The target was a fluoroacetyl-CoA-specific thioesterase-like domain-containing protein.

Target sequence: MGLTEGIERTDEFRVEGDLLTDVDGTLPLPVLSTPGMIGMMEWAATSLVRDELPPGHATVGFEVCIKHVGGALEGALCTVTAHLREVIEERKLRFDVEVKEGERTIGVGTHERRVIPVTG

Starting minibinder sequence: QVLEAEARKDKKTGVIEVRIRPLGEEYIELFDRFTKKVLRFLLKKIASAGDRVSKPFSEEDLLEL

The predicted pose of the binder on its target:
């Protein structure tokens, strides 16, 4: 009932700390890593639906399918957007996800999560 | 095998594509727990030797990451 197709959120984040590449001298400057970007995308999707789930339920990841198309330097201000595209049987949640710096696309793709009970 | 993962780097554009999924619903917890480590492994492989890596991971493989 609370999982409505079409809801979305956009959140800001700084490219810093654990989000940076662990460069070994092959890149001139630290940049947003692919794992860091995907982590922000997963966080946004999880956060978007957290308060909409039935009591005693959470989501777990089931798939990421992502293109990392641009670089964002250390200190860049980025946004992450998660859009709930499809809800299947109140269980399979499919998201469109995107990271941007201003109007410039850094990453884009899809993410799927499963609703599971978390009561023991 | 519990996860399947693939990464590809387009040589012309530098765009990196990744896909990771569990091989069954019983392995979903492992997806949440290990996705970042799996990504780092794949990206190191692409950086060192090639432009495409595809690997199924066993639970033992994941614990050694």
């Amino acid at each position: 009932m609370g999982l409505t197709e079409g809801i979305e959120r956009t959140d800001e984040f700084r490219v810093e700390g654990d989000l940076l590449t662990d460069v070994d001298g092959t890149l001139p400057l630290p940049v947003l890593s692919t794992p860091g970007m995907i982590g922000m995308m997963e966080w946004a999707a999880t956060s978007l639906v957290r308060d909409e789930l039935p009591p005693g339920h959470a989501t777990v990841g089931f798939e990421v399918c992502i293109k990392h198309v641009g670089g964002a330097l250390e200190g860049a201000l980025c946004t992450v957007t998660a859009h709930l595209r499809e809800v299947i049987e109140e269980r399979k949640l499919r998201f469109d996800v995107e990271v941007k710096e201003g109007e410039r696309t850094i990453g884009v793709g899809t993410h799927e999560r499963r609703v599971i009970p978390v009561t023991g | 095998q519990v996860l399947e993962a693939e990464a590809r780097k387009d040589k012309k554009t530098g765009v990196i594509e990744v896909r990771i999924r569990p091989l069954g619903e019983e392995y979903i917890e492992l997806f949440d727990r290990f996705t970042k480590k799996v990504l780092r492994f794949l990206l190191k492989k692409i950086a060192s030797a090639g432009d495409r890596v595809s690997k199924p991971f066993s639970e033992e493989d994941l614990l050694e990451l």

All structures and binding outcomes described here were computed predictions, not measurements.

The first mutant, Val18→His with Arg19→Lys, was a large predicted loss for binding. In the starting binder's interface strand, Val18 had packed against target Ile66 and shared a backbone hydrogen bond with it, while Arg19 had formed a salt bridge with target Glu63. The mutant could not be placed reliably on the target, so neither swap could be singled out.

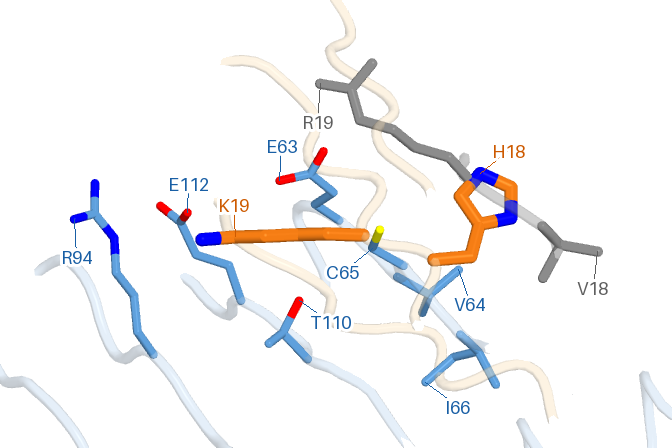
Val18→His and Arg19→Lys laid onto the earlier pose near target Glu63, Val64, Cys65 and Ile66, with old side chains gray, new ones orange and target residues blue. Throughout, dashed lines are the polar contacts of just the one model drawn; the discussion ignores those that don't recur across predictions.

Arg19→Thr with Thr35→Ser was predicted to be affinity-neutral. Binder position 19 lost its salt bridge to target Glu63, but binder Arg21 formed one instead, which may have compensated. Binder Thr35 had only grazed target Glu42, so serine had little contact to lose.

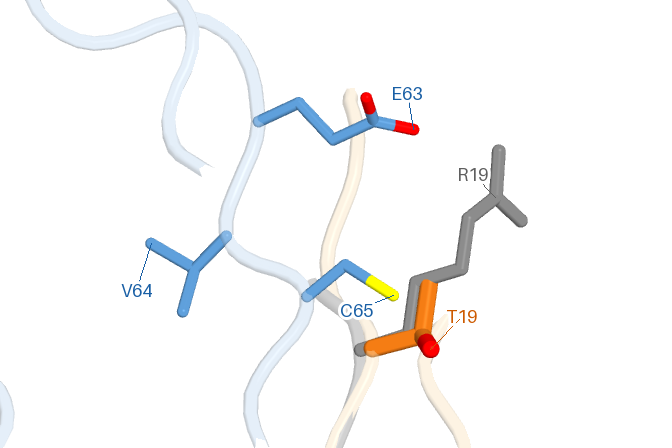
Arg19→Thr beside target Glu63, Val64 and Cys65.

Ile16→Asp with Ile20→Asn left the design a far weaker predicted binder. The two isoleucines had formed backbone hydrogen bonds with target His68 and Val64, respectively, and Ile20 had also packed against Val64. No dependable bound structure emerged. Aspartate and asparagine are both poor strand formers and may have undermined the pairing.

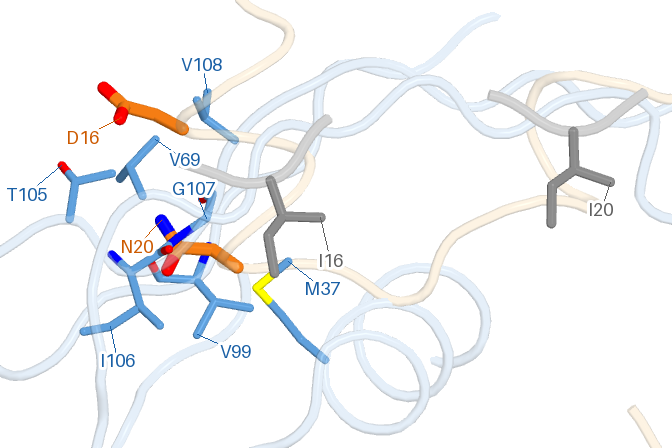
Ile16→Asp and Ile20→Asn laid onto the earlier pose, with target Met37, Val69, Val99 and Ile106 among the residues drawn.

Ile16→Asn with Val18→Ile was computed to be strongly destabilizing for binding. The backbone bonds to target His68 and Ile66 survived, as did the packing against Ile66, so the contacts did not explain the drop. Asparagine's low strand propensity was one possible cause.

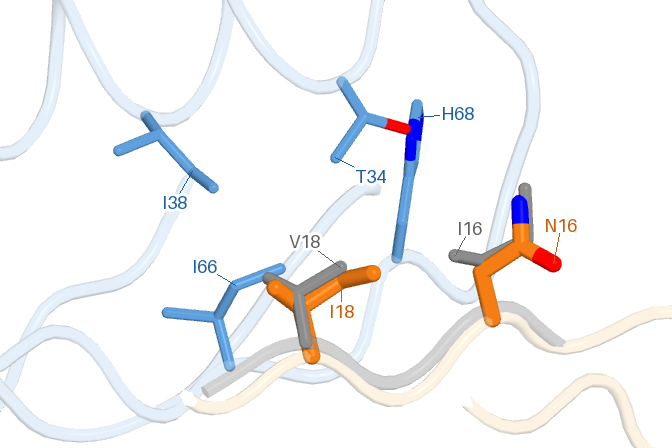
Ile16→Asn and Val18→Ile with target Thr34, Ile38, Ile66 and His68.

Against the running best, still the starting design, Glu25→Asp with Leu62→Phe lost heavily on predicted binding. Glu25, in the binder's first helix, had formed salt bridges with target Arg91 and Arg114, whereas the shorter aspartate reached only Arg114. Binder position 62 had no lasting target contact in either form, making the missing bridge the likelier cause.

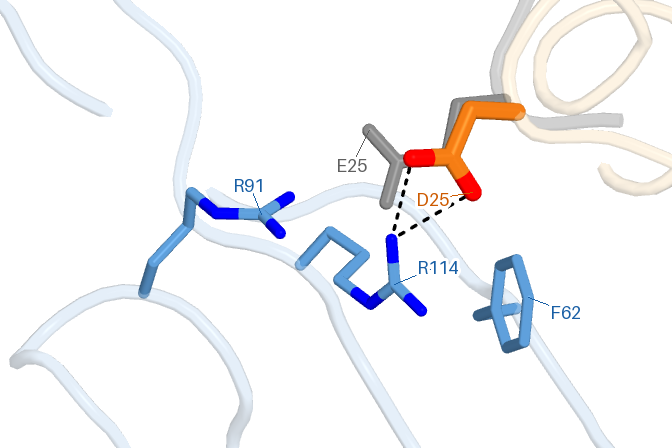
Glu25→Asp near target Phe62, Arg91 and Arg114.

With Ile28→Ala and Leu43→Glu in place, the binder was predicted to bind better. Both lay in its first helix. Alanine retained only a trace of isoleucine's packing against target Val60 and Phe62, while position 43 moved from target Thr34 and Pro35 to Val23. These shifts did not clearly account for the gain or assign it to either swap. Both were carried forward in the new running best.

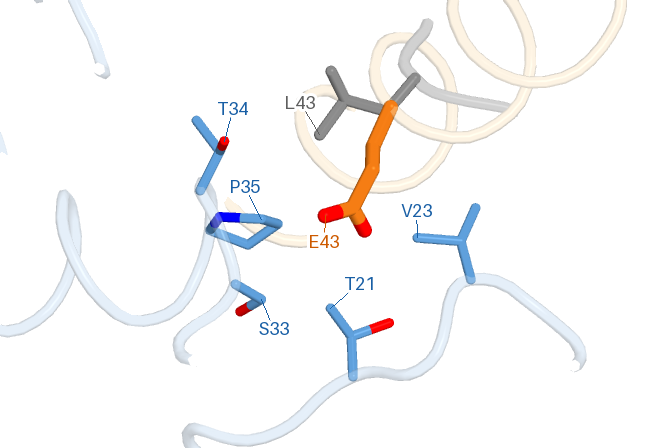
Leu43→Glu among target Thr21, Val23, Ser33, Thr34 and Pro35.

Ile20→Asn with Ala47→Glu amounted to a large loss in modelled binding. Binder Ile20 had paired with and packed against target Val64, whereas binder Ala47 had merely brushed target Val23. The mutant had no reliable placement, as in the earlier mutant containing Asn20, suggesting that this position needed a nonpolar, strand-forming residue.

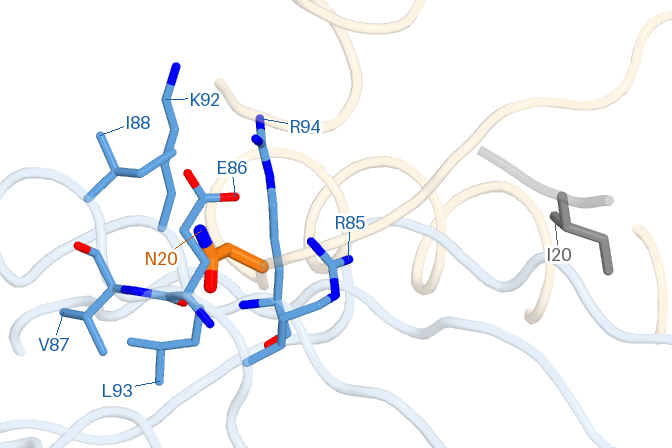
Ile20→Asn laid onto the earlier pose, with target Arg85 to Ile88 and Lys92 to Arg94 drawn.

Val18→Phe with Asp32→His was modelled as affinity-neutral. Binder Phe18 kept the backbone bond to target Ile66 and added packing against target Thr34. Histidine removed a negative charge near target Glu42, but gave up aspartate's packing against target Val60 and its hydrogen bond to the target Gly61 backbone. Gains and losses may have cancelled.

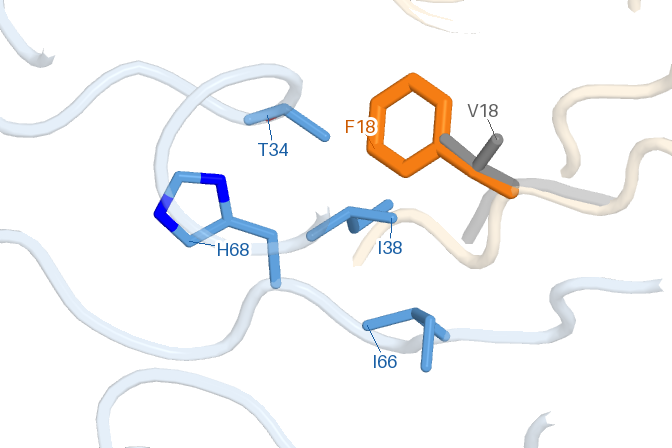
Val18→Phe with target Thr34, Ile38, Ile66 and His68.

Ile16→Thr with Ala28→Thr left the design a roughly equal binder in the prediction. Binder Thr16 preserved the backbone bond to target His68. Because threonine is β-branched like isoleucine, its acceptance suggested that strand preference mattered more there than hydrophobicity. Binder Thr28 restored packing against target Val60 and Phe62, with no net benefit to the mutant.

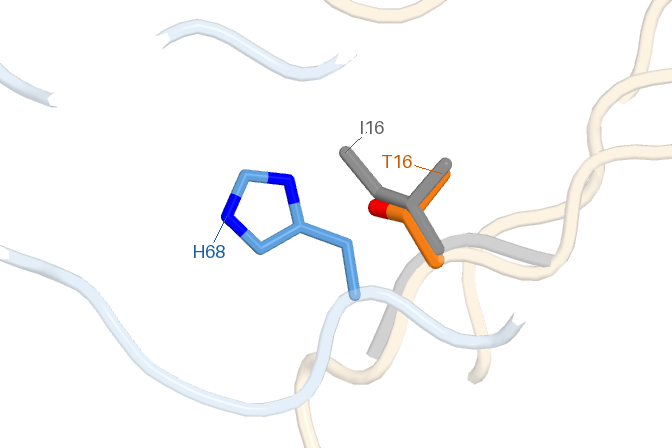
Ile16→Thr beside target His68.

Glu25→Gln with Ala47→Ile was predicted to destabilize binding. Neutral glutamine replaced the salt bridges to target Arg91 and Arg114 with a hydrogen bond to Arg114, and binder Ile47 only skimmed target Val23, Thr26 and Leu27. Together with the aspartate mutant, this suggested that binder position 25 needed both charge and reach.

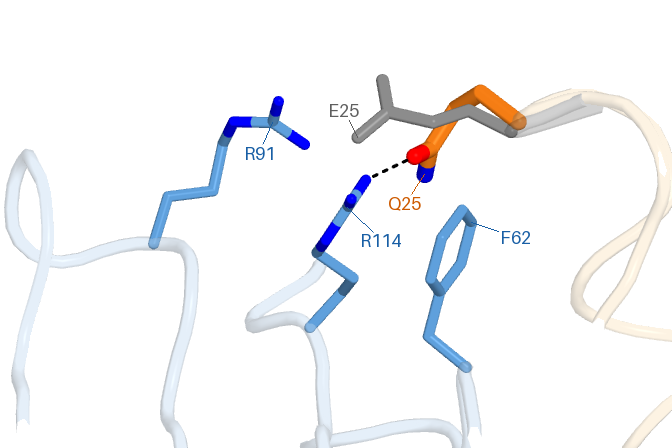
Glu25→Gln near target Phe62, Arg91 and Arg114.

Against the running best, Arg19→Leu with Leu39→Phe lost by a wide margin on computed binding. Binder Leu19 lay against target Glu63 and Cys65 without a salt bridge, and unlike in the Thr19 mutant, binder Arg21 supplied no replacement. Binder Phe39 kept leucine's contacts with target Pro35 and Ile38 and added Thr34 and Val64, while binder Ile20 lost its packing against Val64. An unpaired target charge, crowding by the ring, or both could have been responsible.

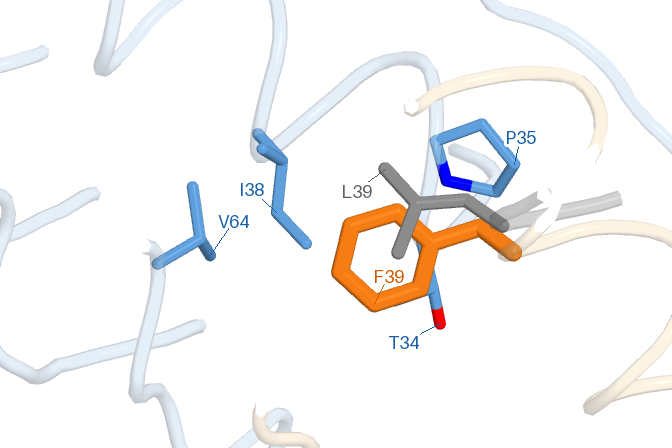
Leu39→Phe among target Thr34, Pro35, Ile38 and Val64.

With Ile16→Trp and Lys36→Trp in place, the binder was expected to bind far worse. Binder Trp16 lost the backbone bond to target His68 and made only glancing contact with that strand. Binder Trp36 rested against target Pro35 and Gly36, where lysine had scarcely reached Pro35. The disrupted strand pairing plausibly outweighed any added packing.

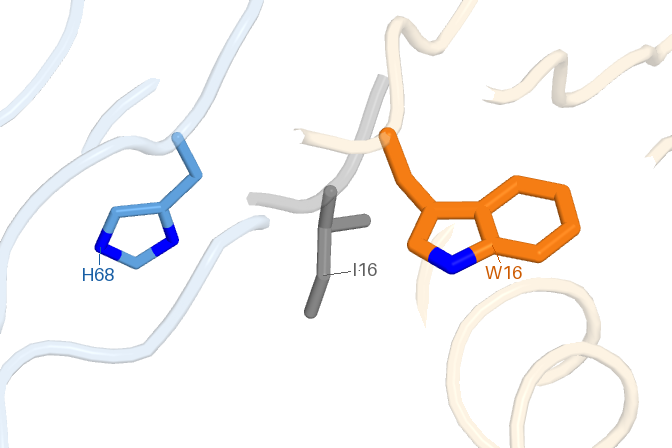
Ile16→Trp beside target His68.

Ile20→Val with Lys44→Arg was a predicted gain for binding. Valine kept the backbone bond and packing with target Val64, and arginine kept the salt bridge to target Asp24. Nearby, binder Val18 gained packing against target Thr34. The smaller side chain may have let the strand settle more closely, although the two swaps were not separated. This mutant became the running best.

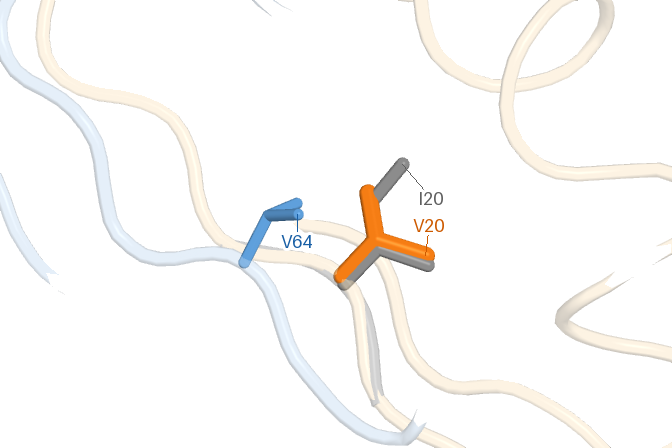
Ile20→Val beside target Val64.

Glu29→Tyr with Asp51→Thr was computed to be affinity-neutral. Neither binder position, one in the first helix and the other in a loop, engaged the target consistently before or after. Binder Glu43 gained packing against target Pro35, but the running best was unchanged.

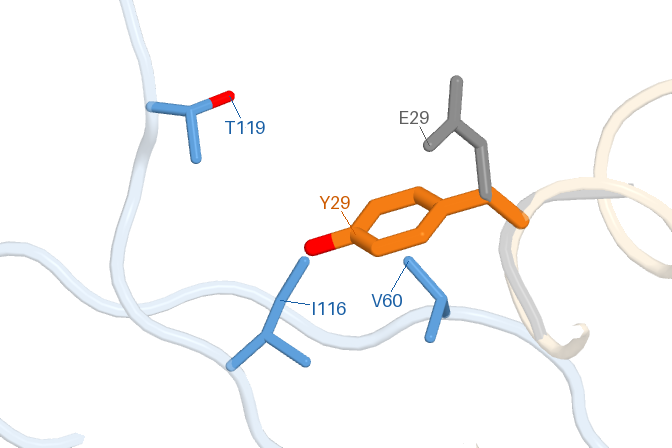
Glu29→Tyr with target Val60, Ile116 and Thr119.

Glu29→Tyr with Ala49→Gly left predicted binding about as strong as before. Like binder position 29, loop position 49 made no persistent target contact with either side chain, consistent with the lack of effect. This mutant was not retained.

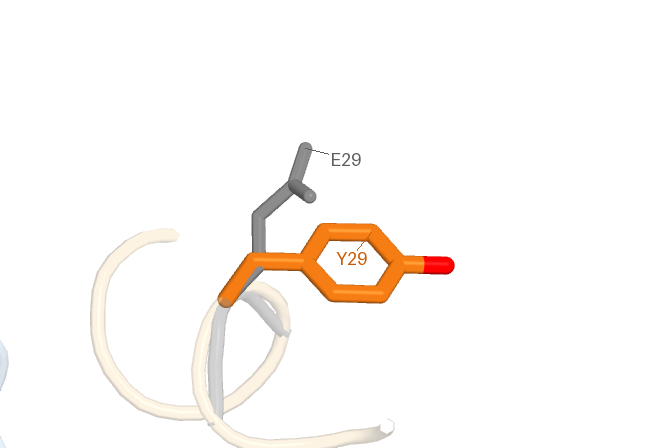
Glu29→Tyr, with no target residue near enough to be drawn.

Pro22→Ala with Ala49→Gly was modelled as stabilizing for binding. Binder Pro22 had packed against target Phe62, but proline has no amide hydrogen to donate. Alanine kept the packing and added a backbone hydrogen bond with Phe62, extending the strand pairing, and binder Glu43 gained contact with target Pro35. Binder Gly49 still did not engage the target and had appeared in the preceding neutral mutant, so Ala22 was the probable source of the gain. Both swaps were kept.

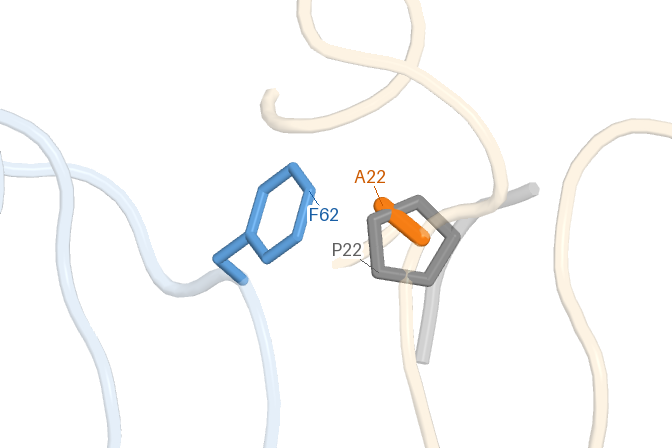
Pro22→Ala beside target Phe62.

That mutant was the overall best, with a confidently modelled interface and far better predicted binding than the starting design. It carried Ile20→Val, Pro22→Ala, Ile28→Ala, Leu43→Glu, Lys44→Arg and Ala49→Gly.

Final sequence: QVLEAEARKDKKTGVIEVRVRALGEEYAELFDRFTKKVLRFLERKIASGGDRVSKPFSEEDLLEL

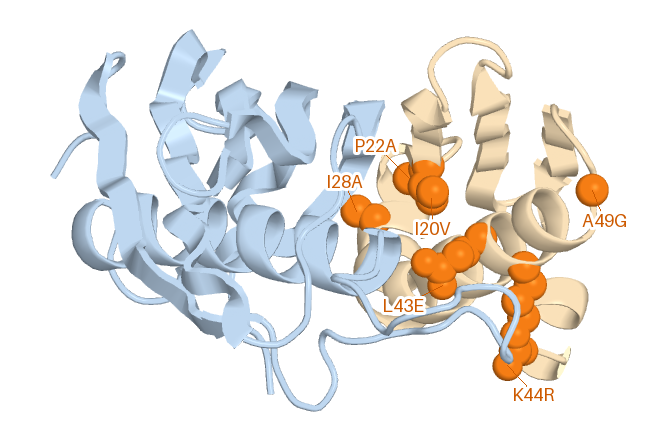
The final complex, with the target pale blue, the binder pale orange and side chains that differ from the start as orange spheres.

Overall, the predictions favored a binder strand whose positions 16, 18, 20 and 22 paired through the backbone with target His68, Ile66, Val64 and Phe62. The preferred residues were β-branched at 16, nonpolar at 18, valine at 20 and alanine, with its free backbone amide, at 22. A binder arginine at 19 or 21 matched the charge of target Glu63.

On the binder helix, the predictions favored glutamate at 25, long enough to bridge target Arg91 and Arg114. In the best design, binder Phe31 covered target Gly61 to Val64, and binder Leu39 met target Pro35 and Ile38. The binder's small Ala28 sat against target Val60, its Glu43 hydrogen-bonded to the target Thr34 backbone, and its Arg40 and Arg44 paired with target Asp24.

The predictions disfavored mutants with aspartate, asparagine or tryptophan at binder position 16, asparagine at 20, or a shorter or uncharged residue at 25, as well as the binder combinations His18 with Lys19 and Leu19 with Phe39. Because every mutant carried two swaps, these preferences for individual residues remained inferences.